Mutations in a minibinder against a JAB domain-containing protein from Gemella

Target sequence: MTKIQVIQLKQEILKEIHINNNTTFSSPDVSGEFFIDYIGKFDREVFAVVGMNVKNKPTYCEICHIGVLDYSPVHFREIFKGAILANSSSIIVSHNHVSGNLKPSNEDIKITKALIEAGELLGINVLDHIIVNDTDYLSLKKDNNNWGGTLW

Starting binder sequence: SDRTRTLTIHELREEGDDTLIIRATLREPVEGDDPDLYKDTTRTLRLYEKDGEFSFDLESEEEVRYSN

Folding the sequences together gives this model.
């Protein structure tokens, strides 16, 4: 069983999450199931990040925001600050939709584009944005037909 | 194994309530015949709010090539 450490900015381990030893987050199908379990049952919107090493193994995860997502710069600042402090090669971001509807909003698409662009300059690739509810997920990268575009 | 990119952080500084300054060098392998040739790109990024939205500026960019 592979451990994922949840890291705060104070560099304290908040808790450990156990996943299958052969798990890599190189596929949105794998990351989707992880994020359903991690944030899918919250009764408010939650934004989370998983960072990965060069072998696409998850090494940390963090809940960056709880409550109504407004996509303010404070949330973006925290995403990249956490990824940098954890020495991440890449990240996957995720949030839940309390309604259960998995379709991305225009704001979700806009934020994802900005994250990808900043990540390219920093060398921290943003591999996907996963929208979840309590049972299912939508990958913005894989499921582009559901929202009519592509950002990758 | 595969040649990898390396990020070195020189500065990670919060400014005010909504701004993050990052100065970093991204070292990347250069495609071509020399397997030891790398490119270092040092950038200063300002991540901030503009008109209620996330924005970023590339404030400086310097590039140096070298062979190990």
């Amino acid at each position: 069983m592979t451990k994922i450490q949840v890291i705060q900015l104070k560099q304290e381990i908040l808790k450990e999450i156990h996943i299958n030893n052969n798990t890599t987050f190189s596929s949105p199908d794998v990351s989707g199931e992880f994020f359903i379990d991690y944030i899918g049952k919250f009764d408010r919107e939650v934004f989370a990040v998983v960072g990965m090493n060069v072998k696409n193994k998850p090494t940390y995860c963090e809940i960056c925001h709880i409550g109504v997502l407004d996509y303010s710069p404070v949330h973006f600042r925290e995403i990249f600050k956490g990824a940098i402090l954890a020495n991440s090669s890449s990240i996957i971001v995720s949030h839940n939709h309390v309604s259960g509807n998995l379709k991305p909003s225009n704001e979700d698409i806009k934020i994802t584009k900005a994250l990808i662009e900043a990540g390219e300059l920093l060398g921290i690739n943003v591999l996907d944005h996963i929208i979840v509810n309590d049972t299912d997920y939508l990958s913005l990268k894989k499921d582009n037909n559901n929202w009519g575009g592509t950002l990758w | 194994s595969d040649r990898t990119r390396t990020l070195t952080i020189h500065e990670l500084r919060e400014e005010g309530d909504d701004t993050l300054i990052i100065r970093a060098t991204l070292r990347e392998p250069v495609e071509g015949d020399d397997p030891d040739l790398y490119k270092d790109t040092t950038r200063t990024l300002r991540l901030y709010e503009k008109d209620g939205e996330f924005s970023f500026d590339l404030e400086s960019e310097e590039e140096v090539r070298y062979s190990n």

The site on this JAB domain-containing protein was mainly helical, spanning F76 to L85 and E107 to L122 with adjoining loops. The 68-residue binder faced it with four strands bearing largely hydrophobic side chains. All complexes were modelled, and all outcomes were predicted rather than measured. Below, mutations are always in the binder, residues numbered above 68 are the target's, and lower numbers are the binder's unless stated otherwise. Each trial began from the reference, the best design up to that point.

Trial 1 tested L12I+T41L+F54R. L12 lay against I84 and L85, T41 had no stable partner, and F54 met F76, A114 and A118. The variant underperformed in silico and could not be placed reliably. Arginine in a nonpolar patch was a plausible cause, though it was not tested alone.

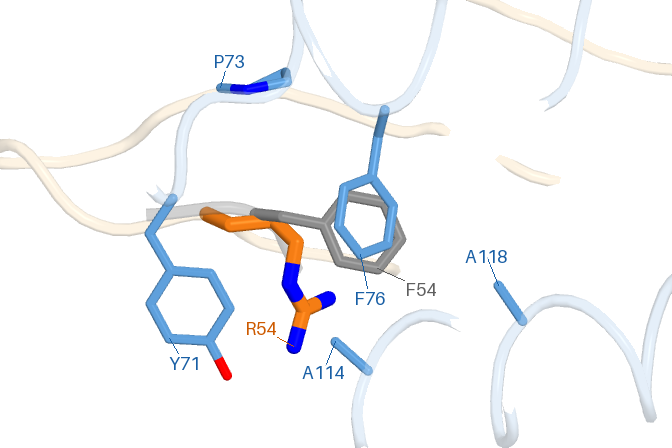
F54R near target F76, A114 and A118, with the old side chain gray, the new one orange and target residues blue. In every panel, a dashed line is a polar contact in that particular model; the description keeps to bonds found in a majority of the models.

Trial 2 made E53K in the fourth strand, where the glutamate formed a salt bridge with K110. The variant was superior by the score and became the reference. K53 now sat near the like charge of K110, so the contacts did not explain the gain.

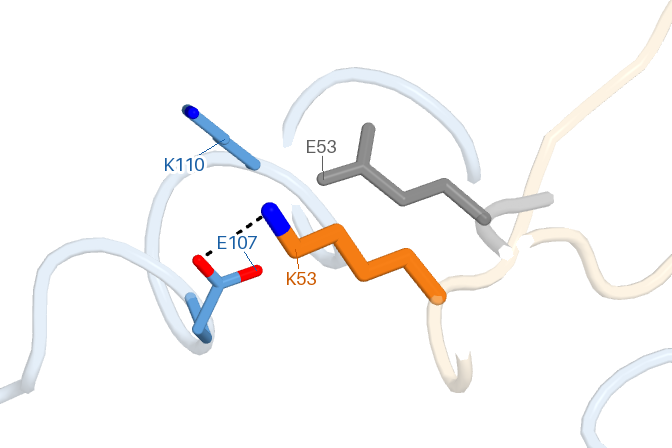
E53K with target E107 and K110.

Trial 3 introduced L47F+Y48F+E49D in the third strand. L47 touched F80, Y48 had no consistent contact, and E49 grazed P73, V74 and H75. The modelled interaction became much stronger, and all three mutations were kept. F47 reached R77, F80 and A118, while F48 brushed R77. D49 formed a salt bridge with R77 and a hydrogen bond to its backbone. Both the broader ring and the new polar anchor may have contributed.

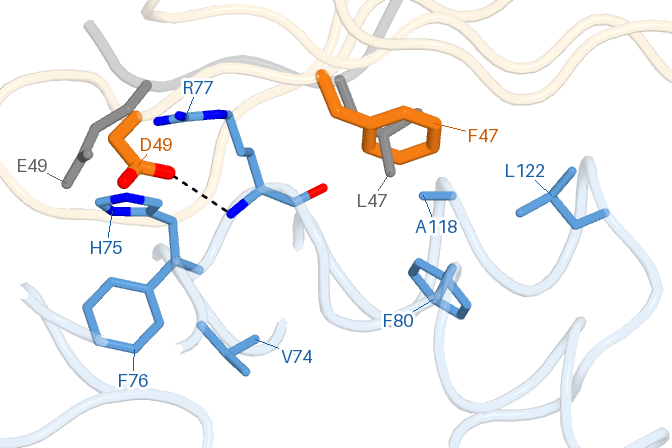
L47F and E49D with target F76, R77, F80 and A118.

Trial 4 combined L7F+L45A+F48N. L7 rested on I124, L45 rested on L121 and L122, and F48 skimmed R77. The design was expected to be a much weaker binder, and no dependable pose emerged. Alanine may have left a hydrophobic gap, or F7 may have crowded the target loop.

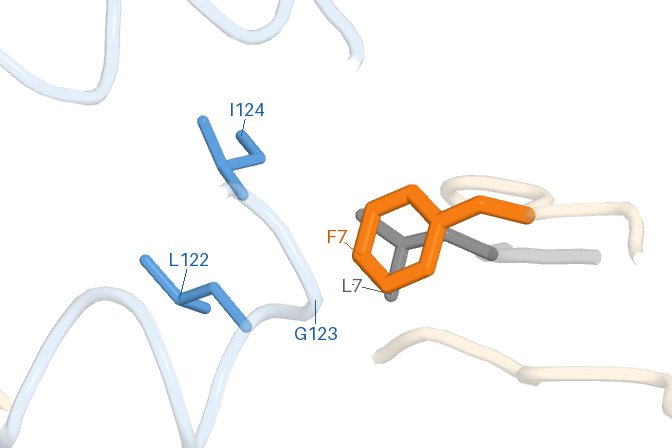
L7F with target L122, G123 and I124.

Trial 5 tested L20I+R43K+F54R. L20 contacted E78 and K81, R43 hydrogen-bonded to the L121 backbone, and F54 nestled among F76, F80, I111, A114, L115 and A118. The variant was far inferior by the score, with an uncertain placement. Burying a charge at position 54 was again suspect, although the shorter K43 might also have missed the hydrogen bond.

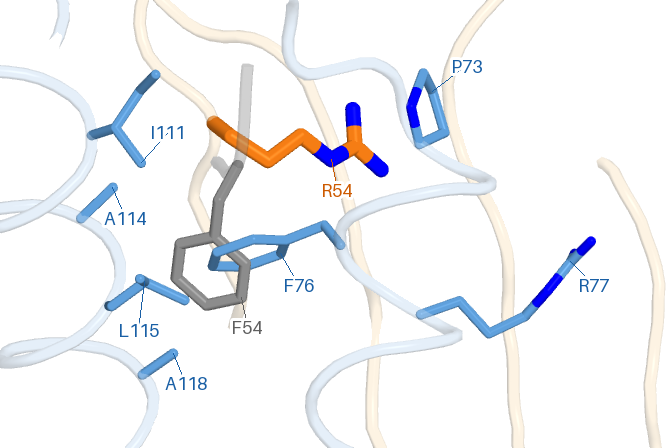
F54R with target F76, I111, A114, L115 and A118.

Trial 6 made L12E+L20D+F54M. L12 lay on K81 and L85, L20 on E78 and K81, and F54 in its nonpolar pocket. The modelled interaction weakened sharply, leaving no trustworthy pose. Despite the nearby K81, acids probably replaced the leucines' packing poorly, and methionine lacked the ring's flat surface.

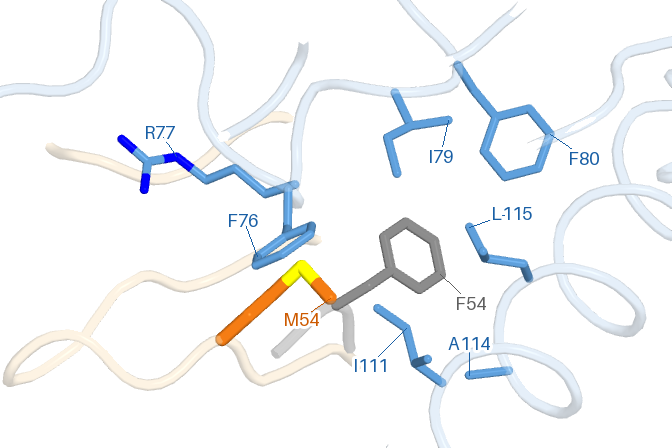
F54M, overlaid on the earlier pose, with target F76, F80, A114 and L115.

Trial 7 examined L12M+D18N+F56L. L12 touched K81 and L85, D18 grazed R77, and F56 covered A114, E117, A118 and L121. The variant greatly underperformed in silico and had no well-defined pose. Although the changes were chemically mild, leucine may have covered less of the helix than phenylalanine.

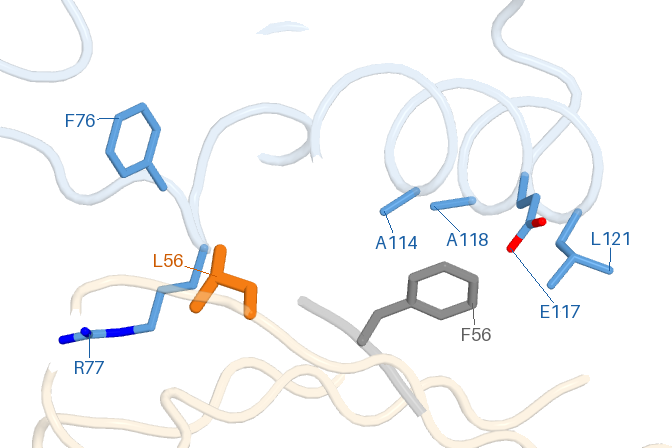
F56L, overlaid on the earlier pose, with target A114, E117, A118 and L121.

Trial 8 introduced L26Y+L45I+K53T. L26 met G123, L45 met L121 and L122, and K53 lightly touched F76 and E107. A much weaker binder was predicted, with its position unresolved. Tyrosine's bulk or isoleucine's branching may have fitted poorly around the end of the target helix.

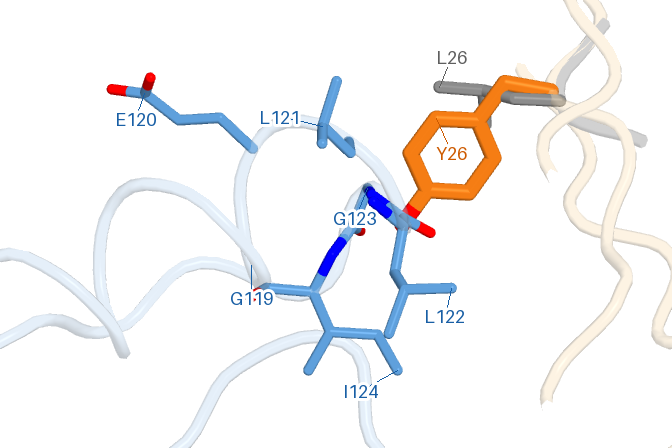
L26Y, overlaid on the earlier pose, with target L121, L122 and G123.

Trial 9 made F56I alone, replacing the ring over A114, E117, A118 and L121. It was far inferior by the score and yielded no reliable complex. Hydrophobicity alone was apparently insufficient: the two small alanines probably left a shallow surface that a ring covered better than a branched chain.

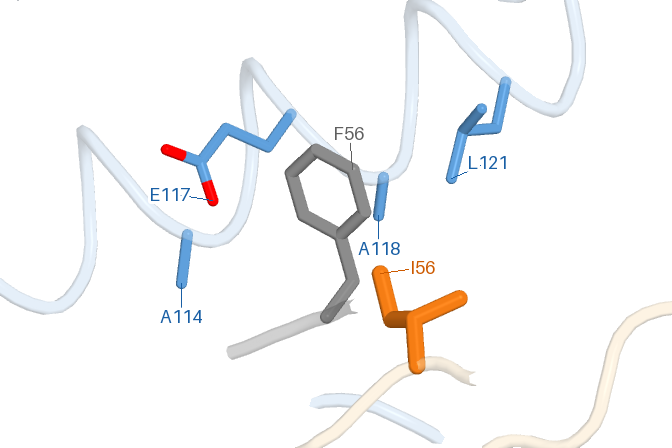
F56I with target A114, E117, A118 and L121.

Trial 10 tested T8D+I9V+V64I. Only I9, in the first strand, had a steady partner, I84. The design outperformed the reference in silico and replaced it. V9 still met I84, D8 and I64 made no lasting contact, and L7 and L26 both gained L122. A subtle resettling of the strands was possible, but no single mutation could be credited.

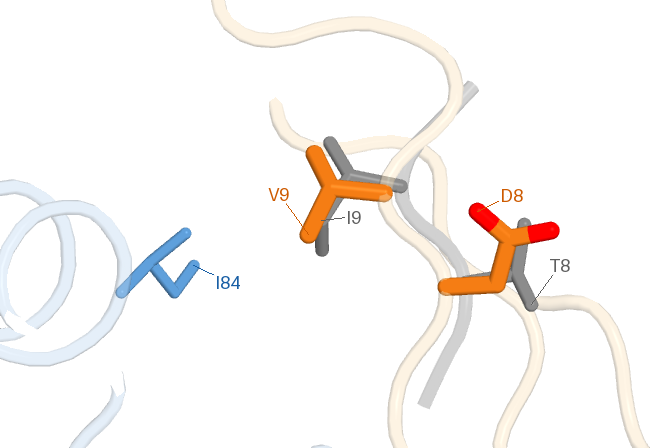
T8D and I9V with target I84.

Trial 11 made R13P in the first strand, where the arginine only brushed the target's I7. The modelled interaction became far weaker, and the pose was indeterminate. Proline lacks a backbone amide hydrogen and restricts backbone angles, so it probably distorted the strand carrying L12 and E14.

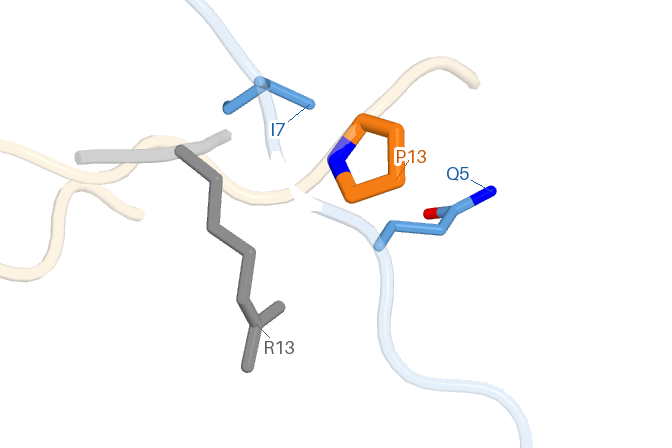
R13P, overlaid on the earlier pose, with target Q5 and I7.

Trial 12 combined E14G+L20F+F54Y. E14 formed a salt bridge with K81, L20 lay against R77 and K81, and F54 met F76, F80, A114, L115 and A118. The variant underperformed badly in silico. The binder shifted, the salt bridge vanished, F20 kept only R77, and Y54 kept only F76. The lost charge pair, the bulk at position 20 or a hydroxyl in the nonpolar pocket could each have been responsible.

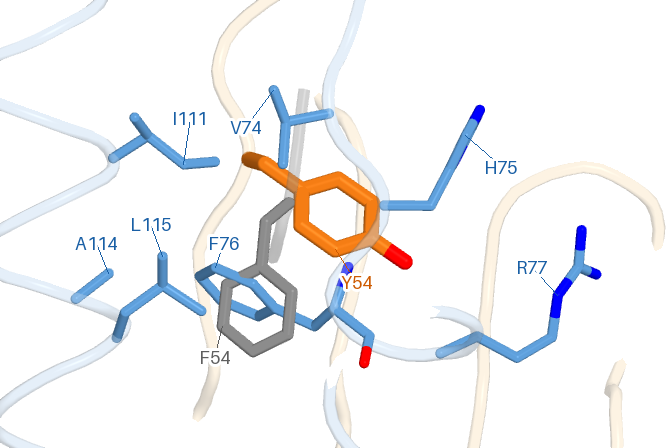
F54Y with target F76, I111, A114 and L115.

Trial 13 examined Y38W+F47L+I64V. F47 spanned R77, F80 and A118, whereas the other two residues had no regular partners. The result was inferior by the score. W38 and V64 stayed unengaged, L47 reached only F80, and D49 lost its packing against F76 and R77. Removal of the ring seemed the likeliest cause.

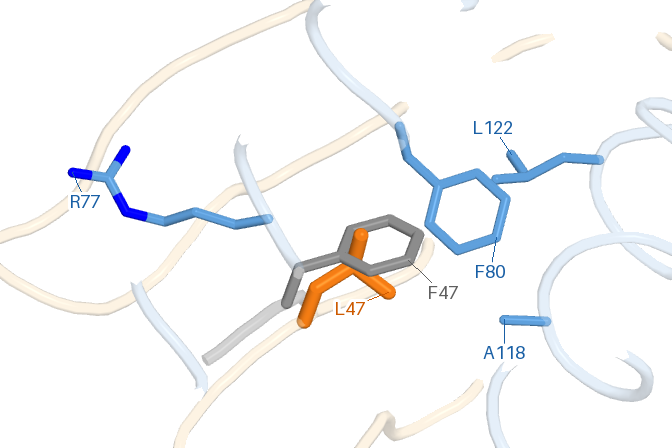
F47L with target R77, F80 and A118.

Trial 14 made the reversion D49E. The aspartate lay against F76 and held R77 through both a salt bridge and a backbone hydrogen bond. The variant was expected to be a far weaker binder. The pose moved, E49 met P73 instead, F47 lost R77, and F54 lost F80. With charge unchanged, the extra methylene probably put the carboxylate out of register with R77.

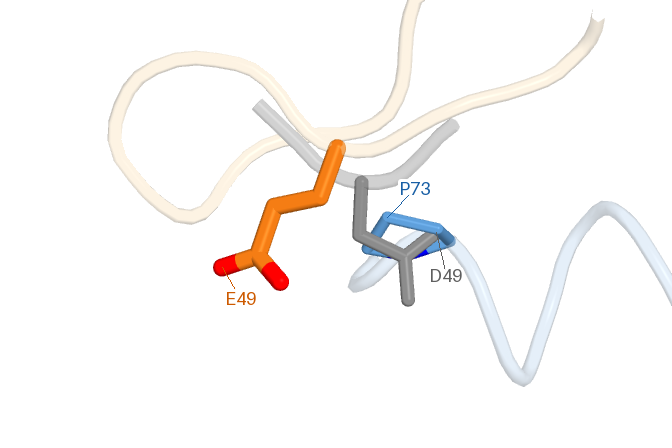
D49E with target P73, the old binder overlaid on the new pose.

Trial 15 tested G52S at a loop glycine that grazed F76. The modelled interaction got weaker. S52 had no persistent contact, L12 lost K81 and L26 lost L122, although I22 gained L122 and F47 gained F76. Glycine may have allowed a turn less accessible to serine.

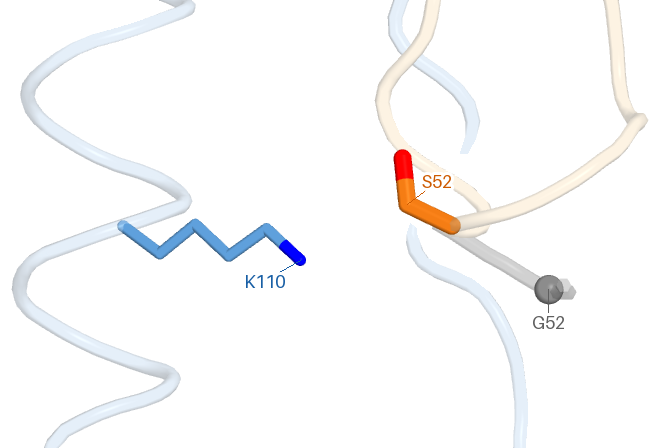
G52S with target K110, the old binder overlaid on the new pose.

Trial 16 introduced D17L+I22Y+F48Q. The D17 backbone hydrogen-bonded to R77, I22 rested on I84, and F48 skimmed R77. By the score, the variant was far inferior. L17 preserved the backbone bond, Q48 brushed P73, and Y22 kept I84 while adding packing and a hydrogen bond to the L122 backbone. However, F47 lost F80 and L26 lost L122, suggesting that the tyrosine made its contacts at its neighbours' expense.

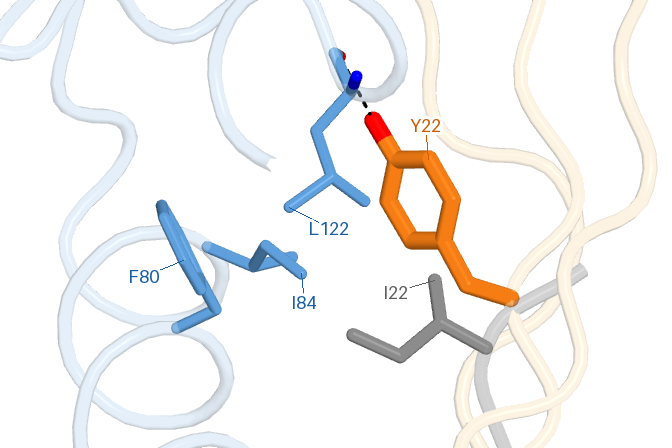
I22Y with target F80, I84 and L122.

Trial 17 made L20I+D33E+F47L. L20 touched R77 and K81, loop residue D33 had no stable partner, and F47 met R77, F80 and A118. The design greatly underperformed in silico. I20 added E78 and E33 remained unengaged, while L47 failed to reach A118 and F56 lost A114. The missing ring was again a likely factor, though the other mutations may have deepened the loss.

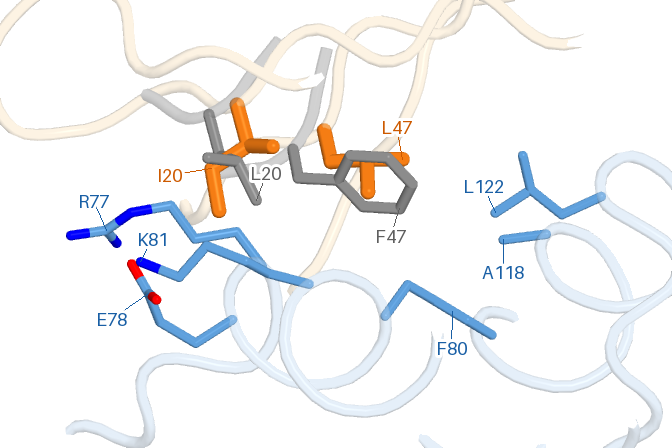
L20I and F47L with target R77, E78, F80, K81 and A118.

The best design was that of trial 10, which carried T8D+I9V+L47F+Y48F+E49D+E53K+V64I and was expected to be a much stronger binder than the starting design.

Final sequence: SDRTRTLDVHELREEGDDTLIIRATLREPVEGDDPDLYKDTTRTLRFFDKDGKFSFDLESEEEIRYSN

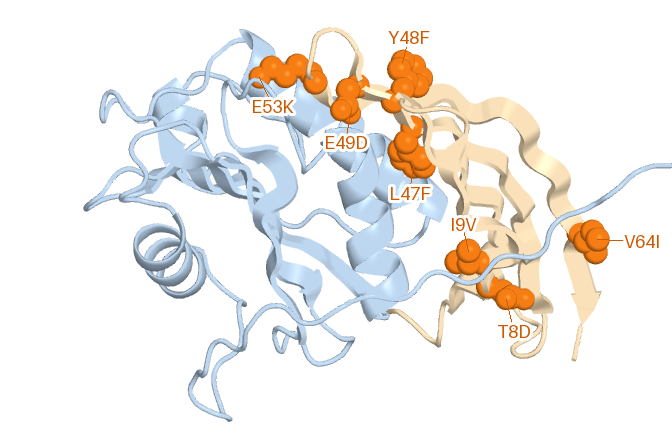
The final complex, with the target pale blue, the binder pale orange and side chains differing from the start as orange spheres.

Overall, the predictions favored phenylalanines at binder positions 47, 54 and 56, covering the target surface around F76, F80, A114 and A118, and a short acid at position 49 to anchor R77. Single mutations supported D49 and F56, whereas the evidence for F47 and F54 came from combinations. Around this core, the favored design kept aliphatic residues at positions 7, 9, 12, 20, 22, 26 and 45, with E14 paired to K81 and R43 bonded to the L121 backbone. Lysine was preferred to glutamate at position 53 for unclear reasons. The predictions argued against proline at position 13, serine at position 52, a longer acid at position 49 and replacement of the core rings, and less certainly against acidic or bulky aromatic residues in the aliphatic rim.